# Substitutions in a minibinder against a DUF86 domain-containing protein

A glutamate sits in a short loop between helices of the target, a DUF86 domain-containing protein from Coriobacteriia. The surrounding surface mixes further acidic side chains with a tyrosine, a leucine and a histidine, and a helical minibinder of 66 residues is modelled against it.

Target sequence: MNAKRDDLSRLQEIHDIILQTKRQLRALEFTRSRFCDPDNDEDDLIAEGIMNRVLRVTEEVGRLSDEVSQRYGFEKHAVLGVRNRLAHAYGDVDREIIWAVIEHDFDELLASCALYCEDNGLDLE

Starting binder sequence: DAREELEEFLRTLDEETARAVRIRFDRLGRSAPPRVFARKVRLFIDAVREGKAESRIEPLKAEAAQ

Predicted structure:
């Protein structure tokens, strides 16, 4: 198994996490204000879980080969910056930045996954 | 032509924003096939026109400032 098969496994994980997260946010009607400014323990715990989803996506994007990342527009360096903010014990995570990843970068990542799949005759469904 | 379309769109943005966006798409254009470049340009333009501009532009400006 070579680097291409490792990339496919990572793309599958990225795709699955994003779609699962989007479905769950929709089902819960979990809004930006509930994420950024929870006013109860349940929403605060859910927000932490969502941050973990973003962390996992950024970890997988960071492990993609440079070839796939550059060819399909995965922004590894920007993504590693977000991952470091989430993992840093000292940093207050700006939840607005994390929510922007969900609202903005998830769709961009899905598009990059789809372009890869078109080129390779694959379906991550 | 996707590059021409992007540059035409960038003229509607302030100079700082246009510079940040151009840097990102210049990078993409070096490595991506034309079809990938065109799709990502279209996705970006559509997102800005749908009123998602602030959430899409601010990260690019922060990245360009580095």
């Amino acid at each position: 198994m070579n680097a291409k098969r490792d990339d496919l496994s990572r793309l599958q994980e990225i795709h699955d996490i994003i779609l699962q997260t989007k479905r769950q946010l929709r089902a819960l009607e979990f809004t930006r204000s509930r994420f950024c400014d929870p006013d109860n323990d349940e929403d605060d715990l859910i927000a932490e879980g969502i941050m973990n989803r973003v962390l996992r996506v950024t970890e997988e994007v960071g492990r993609l080969s440079d070839e796939v990342s550059q060819r399909y527009g995965f922004e590894k360096h920007a993504v590693l910056g977000v991952r470091n903010r989430l993992a840093h014990a000292y940093g207050d995570v700006d939840r607005e930045i994390i929510w922007a990843v969900i609202e903005h970068d998830f769709d961009e990542l899905l598009a990059s996954c789809a372009l890869y799949c078109e080129d390779n005759g694959l379906d991550l469904e | 032509d996707a590059r021409e379309e992007l540059e035409e769109f960038l003229r509607t943005l302030d100079e700082e924003t246009a510079r940040a966006v151009r840097i990102r798409f210049d990078r993409l254009g070096r490595s991506a096939p034309p079809r990938v470049f065109a799709r990502k340009v279209r996705l970006f333009i559509d997102a800005v026109r749908e009123g998602k501009a602030e959430s899409r532009i601010e990260p690019l400006k922060a990245e360009a400032a580095q």

Every structure and every change in binding here is computed, and none has been checked by measurement. Each mutant is made from the running best, initially the starting binder, and compared with it.

## Leu43Arg

Leu43, in the binder's third helix, rests against target Glu108. Is Leu43Arg predicted to give a better binder, a worse one or an equivalent one?

A far worse one. The mutant cannot be placed reliably on the target. Although arginine could in principle pair with glutamate, this position probably needs a compact nonpolar side chain.

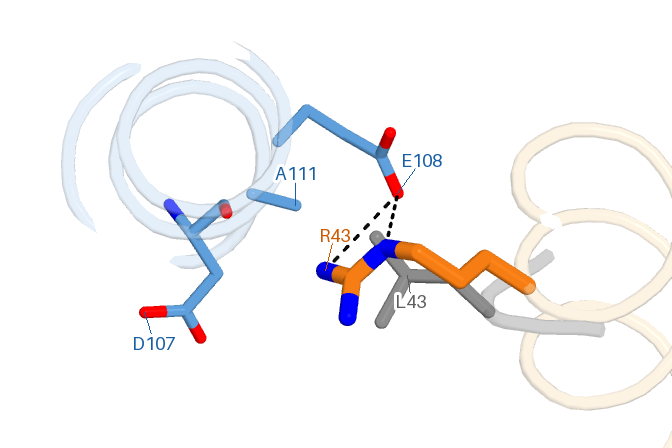
Leu43Arg, with the old side chain in gray, the new one in orange, and target Asp107, Glu108 and Ala111 in blue. Each close-up shows one of several predicted models, with close polar atoms joined by dashes; some don't hold up in repeat predictions, and the text doesn't count them.

## Val36Arg

Val36, in the same helix, lies against target Tyr72 and Leu115. Does Val36Arg weaken predicted binding?

Yes, greatly, and no trustworthy arrangement of the complex emerges. A long, charged side chain is probably hard to accommodate against these largely nonpolar neighbours.

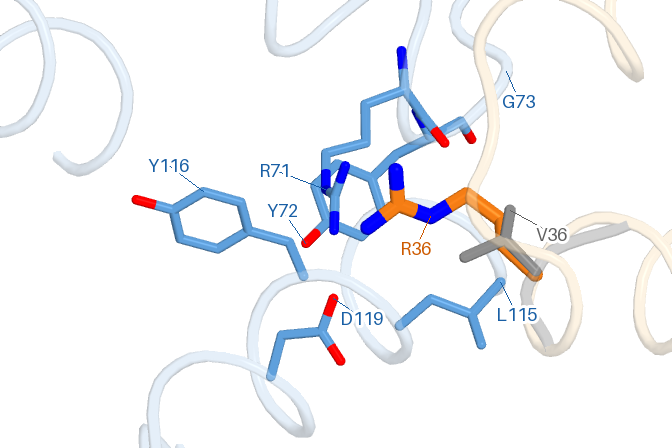
Val36Arg, overlaid on the earlier design's pose, with target Tyr72, Gly73 and Leu115.

## Ala32Phe

Ala32, in the loop before the binder's third helix, only grazes target Gln70 and Arg71. How should Ala32Phe rank against the running best?

Far above it in predicted binding, so the substitution is carried forward. Phe32 lies across target Gln70, Gly73 and Glu75, the loop glutamate, and the binder shifts. Its Lys40 and Arg56 gain salt bridges to target Glu75 and Asp105 respectively, and its Arg39 reaches target Ala111. In exchange, binder Ser31, Arg35 and Val36 let go of target Gln70, Glu118 and Leu115 respectively. The gain may come both from the ring covering the target's loop and from the new seating.

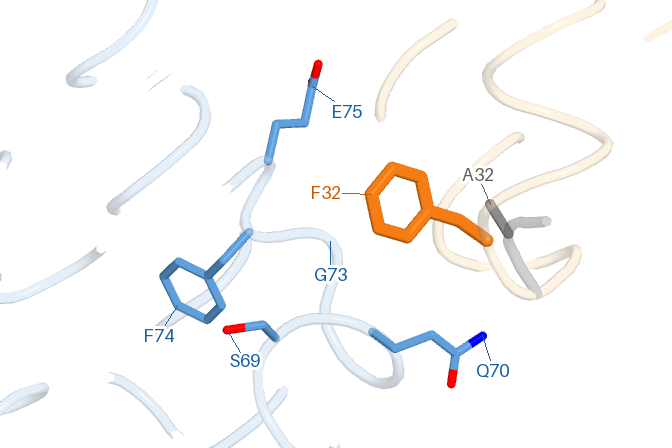
Ala32Phe, with the old binder overlaid on the new pose, beside target Gln70, Gly73 and Glu75.

## Arg35Leu

Arg35, early in the binder's third helix, forms a salt bridge with target Asp119. Should Arg35Leu be expected to bind better, worse or equally well?

Worse. Leu35 hardly reaches target Leu115, and binder Arg39 loses its contact with that residue. A charge pair seems to have been given up for very little nonpolar contact.

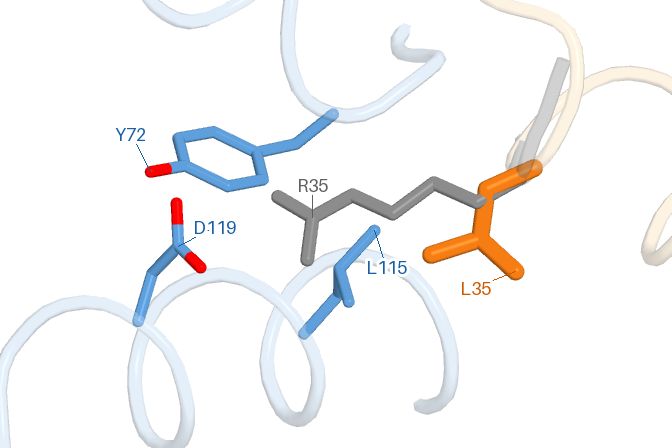
Arg35Leu beside target Tyr72, Leu115 and Asp119.

## Val36Leu

Binder Val36 now sits against target Tyr72 and Gly73. Does Val36Leu make for a weaker binder?

Yes, it is predicted to be much weaker, with no dependable placement on the target. Leucine is as nonpolar as valine, so this result and Val36Arg together suggest a tight space that excludes longer side chains.

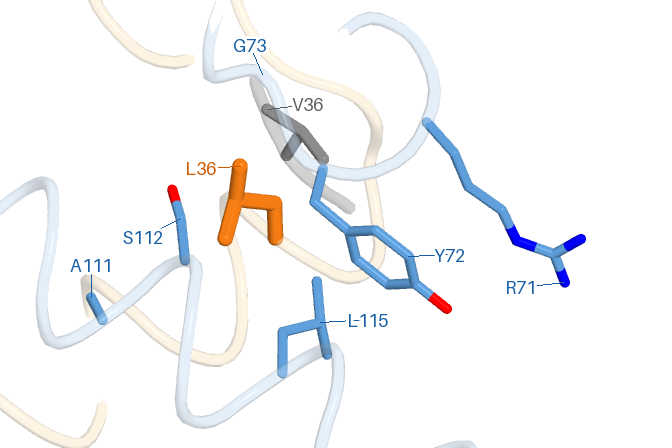
Val36Leu beside target Tyr72, Gly73 and Leu115.

## Lys40His/Lys52Ser

Lys40, in the binder's third helix, lies against target Gly73 and Glu75, hydrogen bonds to the Gly73 backbone, and forms salt bridges with Glu75 and Glu108. Binder Lys52, in the fourth helix, makes a backbone hydrogen bond with target His104. Where should Lys40His/Lys52Ser rank against the running best?

Far below it in the prediction, which leaves the binding mode uncertain. Histidine is shorter than lysine and mostly neutral, so it probably cannot link the glutamates, but the effects of the two substitutions cannot be separated here.

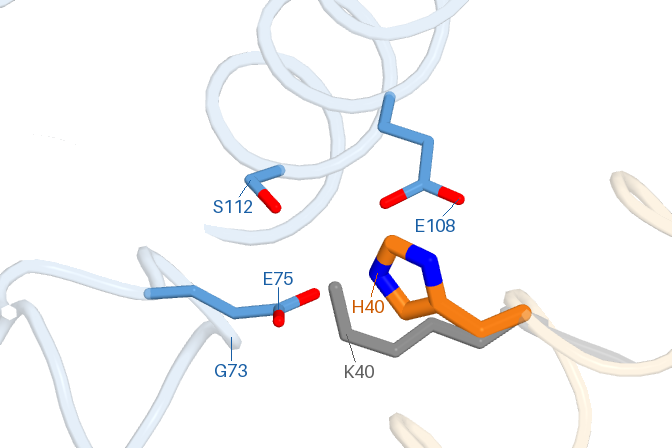
Lys40His, overlaid on the earlier design's pose, with target Gly73, Glu75, Glu108 and Ser112.

## Lys40Gly

Lys40Gly alone removes the binder side chain that reaches target Gly73, Glu75 and Glu108. Is the mutant better, worse or equivalent?

Its computed binding is far worse, and it finds no convincing position on the target. Losing Lys40 is thus damaging even with binder Lys52 intact. The missing charge pairs are a likely cause, though glycine may also loosen the helix.

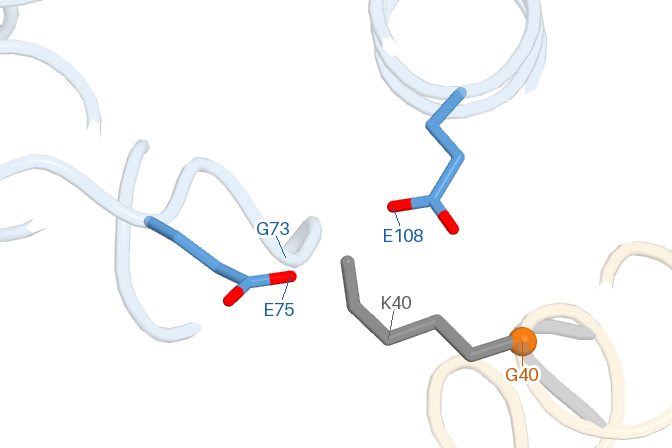
Lys40Gly, overlaid on the earlier design's pose, with target Gly73, Glu75 and Glu108.

## Phe32Asn

Binder Phe32 covers target Gln70, Gly73 and Glu75. Does Phe32Asn weaken modelled binding?

Yes, by a large margin. Asn32 hydrogen bonds to target Glu75 but lacks the ring's packing. Glu75 loses its salt bridges to binder Arg24 and Lys40 while gaining one to Arg27, and binder Arg56 moves from target Asp105 to Asp107 and the Glu103 backbone. In this design, the ring appears to steady the wider interface.

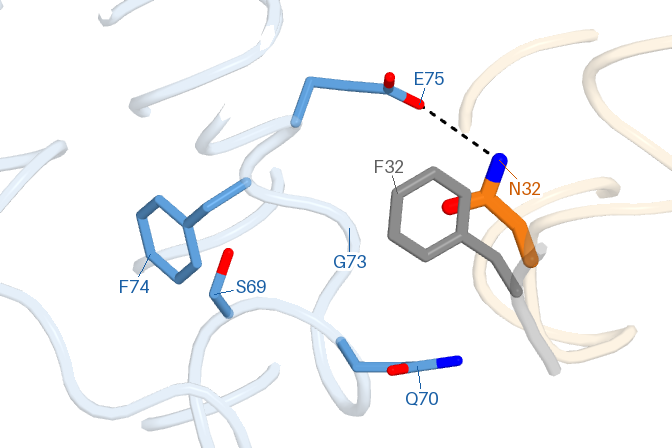
Phe32Asn beside target Gln70, Gly73 and Glu75.

## Arg39Val

Arg39, in the binder's third helix, leans on target Ala111 and Leu115 without forming a salt bridge. How should Arg39Val rank against the running best?

Above it in predicted binding, and the substitution is kept. Val39 still touches target Leu115, and binder Arg35 regains its salt bridge with target Glu118. A small hydrocarbon side chain plausibly suits this nonpolar patch better than a flexible, charged one.

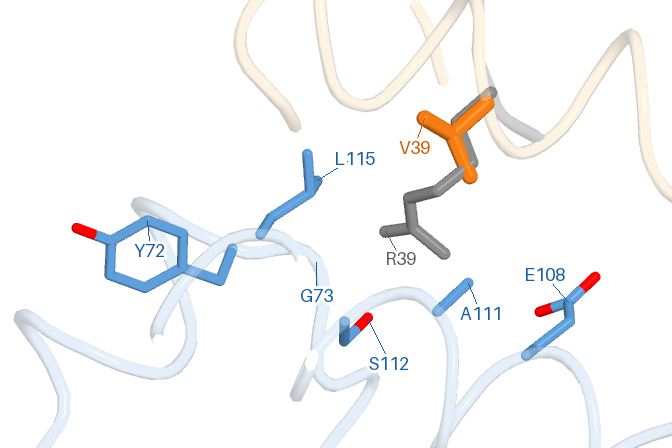
Arg39Val beside target Ala111, Ser112 and Leu115.

## Arg56Phe

Arg56, in the binder's fourth helix, contacts target His104 and forms salt bridges with Asp105 and Glu108. Does Arg56Phe give a better, worse or equivalent binder?

A better one by prediction, and it becomes the running best. Phe56 keeps the His104 contact without the salt bridges. Binder Lys40 now packs against target Glu108 instead of Glu75, and binder Leu43 reaches target Asp107. A ring against histidine may be worth more than these charge pairs, which must compete with water.

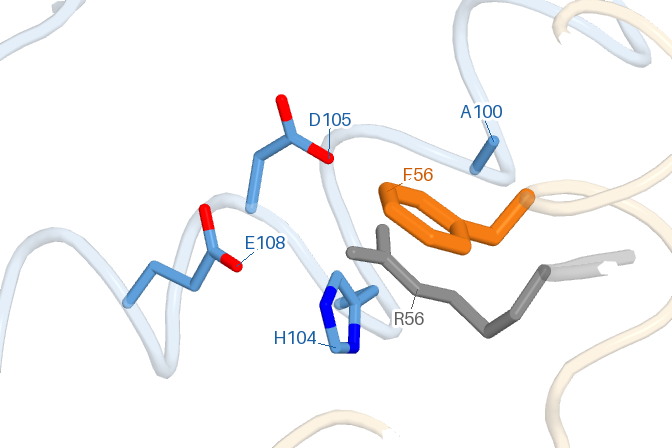
Arg56Phe beside target Ala100, His104, Asp105 and Glu108.

## Phe56Asp

Phe56Asp puts a carboxylate in place of the binder ring that meets target His104. Is the mutant expected to bind more weakly?

Yes. Asp56 gives up the His104 contact and sits near the like charge of target Asp105, while binder Lys40 shifts its packing back to target Glu75. Lost packing and repulsion probably both contribute.

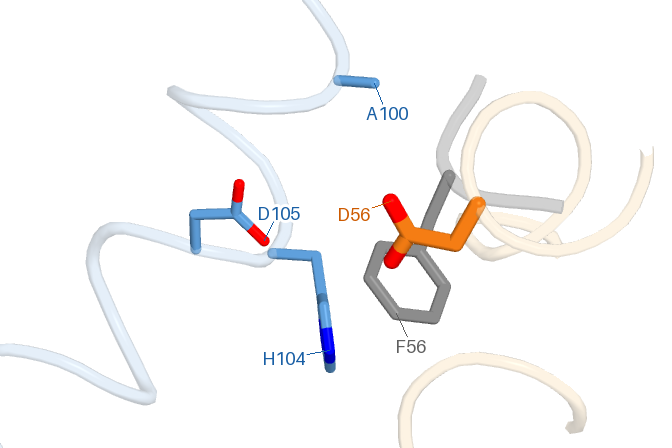
Phe56Asp beside target Ala100, His104 and Asp105.

## Ala47Ser/Pro59Val

Ala47, in the binder's third helix, just brushes target His104, and Pro59, in the fourth, is similarly marginal against target Ile97. Where should Ala47Ser/Pro59Val rank against the running best?

Above it in computed binding, and both substitutions are carried forward. Ser47 remains peripheral, whereas Val59 settles against Ile97. Binder Glu54, Ser55 and Phe56 gain backbone hydrogen bonds with target Glu103, while binder Arg35 loses contact with target Leu115. Replacing proline could improve both helix geometry and nonpolar packing, but neither substitution is tested alone, so the gain belongs to the pair.

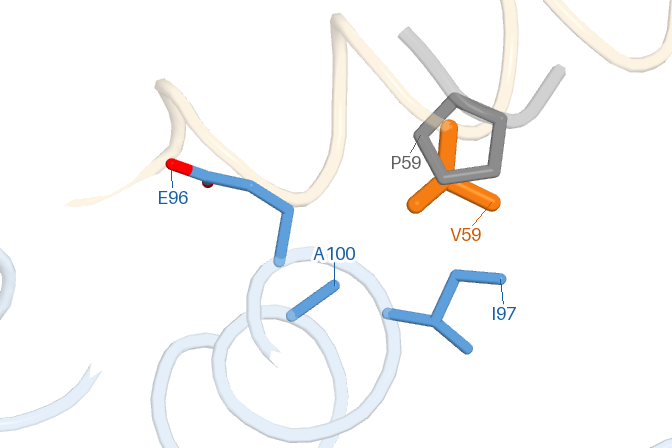
Pro59Val beside target Glu96, Ile97 and Ala100.

## Leu43Phe

Binder Leu43 now fits against target Asp107 and Glu108. Is Leu43Phe better, worse or equivalent in predicted binding?

Far worse. Phe43 touches target Asp107 and Ala111, leaving Glu108. Binder Lys52 gains contact with target Glu103, but binder Arg24, Pro33 and Glu54 lose their links to target Glu108, Arg71 and Glu103 respectively. As with arginine here, a larger side chain may disturb how the helix seats.

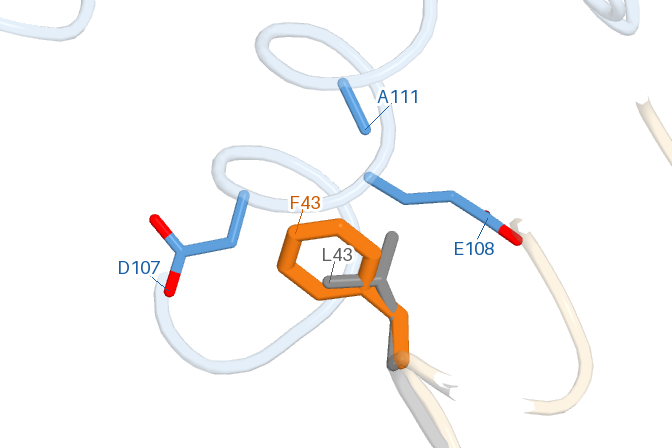
Leu43Phe beside target Asp107, Glu108 and Ala111.

## Glu54Tyr

Glu54, in the binder's fourth helix, lies along target Arg32, forms a salt bridge with it, and makes a backbone hydrogen bond with target Glu103. Does Glu54Tyr weaken binding?

No, predicted binding is about the same, and the running best keeps Glu54. Tyr54 loses the salt bridge but retains the other contacts. Either the charge pair adds little, or a ring against arginine makes up for it.

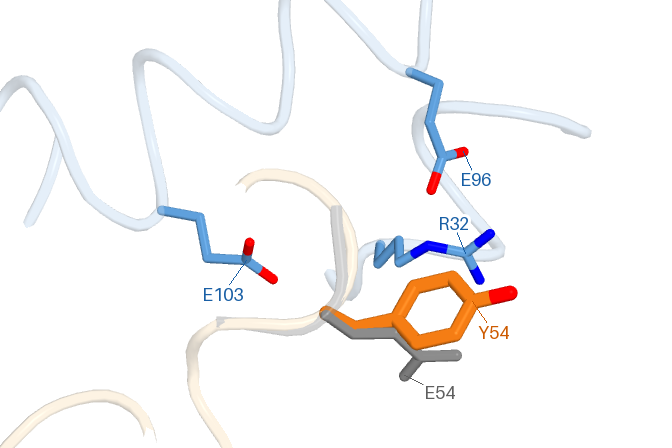
Glu54Tyr beside target Arg32, Glu96 and Glu103.

## Arg27Phe

Arg27, in the binder's second helix, forms a salt bridge with target Glu75. How should Arg27Phe rank against the running best?

Roughly level in the prediction, so Arg27 stays. Phe27 scarcely meets Glu75, and binder Leu28 loses contact with it, while binder Arg35 picks up target Leu115 and Glu118. The bridge may be dispensable because binder Arg24 and Lys40 also pair with Glu75.

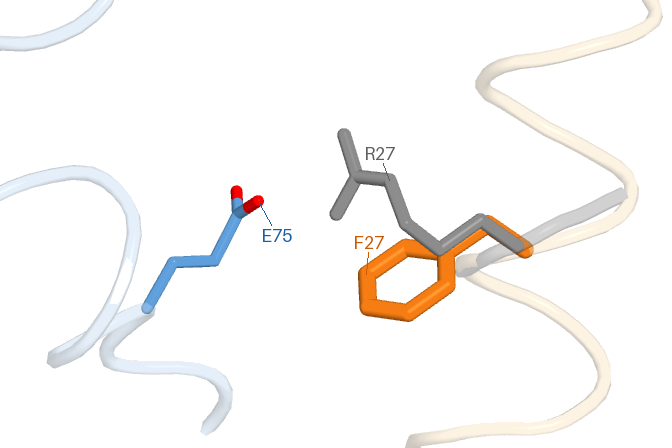
Arg27Phe beside target Glu75.

## Phe32Asn in the current running best

Binder Phe32 still covers target Gln70, Gly73 and Glu75, in a design that has since acquired Arg39Val/Ala47Ser/Arg56Phe/Pro59Val. Does Phe32Asn give a better, worse or equivalent binder here?

An approximately equivalent one by prediction, and Phe32 is retained. Asn32 again hydrogen bonds to target Glu75. Binder Arg24 loses its salt bridges to target Glu75 and Glu108, and binder Leu28 parts from Glu75. These contacts do not explain the tolerance. Possibly the intervening substitutions hold the binder well enough that the ring matters less.

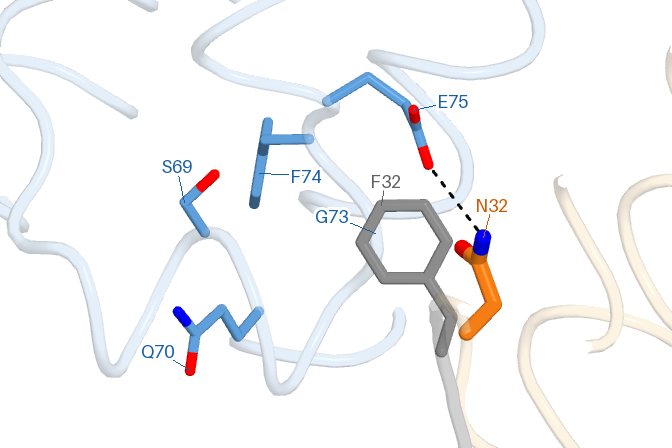
Phe32Asn with target Ser69, Gln70, Gly73, Phe74 and Glu75.

## Ala32Phe/Arg39Val/Ala47Ser/Arg56Phe/Pro59Val

The best design of the series combines these substitutions. It ranks far above the start in predicted binding, and its interface is modelled with confidence.

Final binder sequence: DAREELEEFLRTLDEETARAVRIRFDRLGRSFPPRVFAVKVRLFIDSVREGKAESFIEVLKAEAAQ

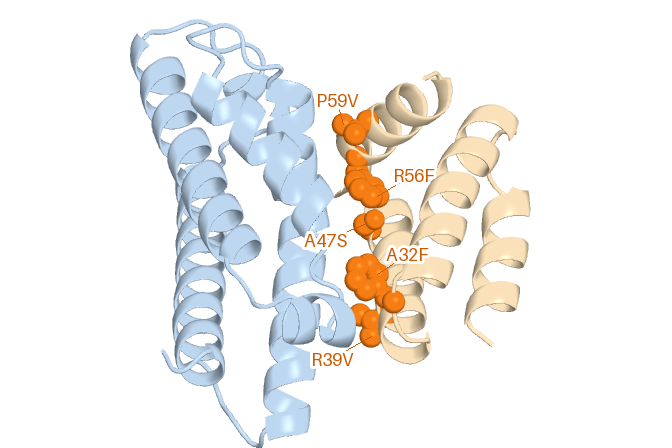
The whole final complex, with the target in pale blue, the binder in pale orange and the side chains that differ from the start as orange spheres.

## What this target wants from a binder

The predictions favor a closely fitted third helix in the binder. Lys40 links target Glu75 and Glu108 and the Gly73 backbone, while binder Arg35 pairs with target Asp119. Around these charges, modest nonpolar side chains do best: Val36 against target Tyr72 and Gly73, Val39 against target Leu115, and Leu43 against target Asp107 and Glu108.

On either side of that helix, the predictions favor aromatic rings, with binder Phe56 on target His104 and binder Phe32 over the target's loop, although asparagine can stand in for Phe32 in the final design. Binder Val59 on target Ile97 is favored in company with Ser47. Positions 27 and 54 each tolerate trading a salt bridge for an aromatic side chain.

The changes predicted to cost binding are larger side chains at binder positions 36 and 43, loss of the basic residues at 35 and 40, and aspartate at 56. Although the site is acidic, positive charge is favored only in particular places, and nonpolar residues outrank arginine at binder positions 36, 39, 43 and 56.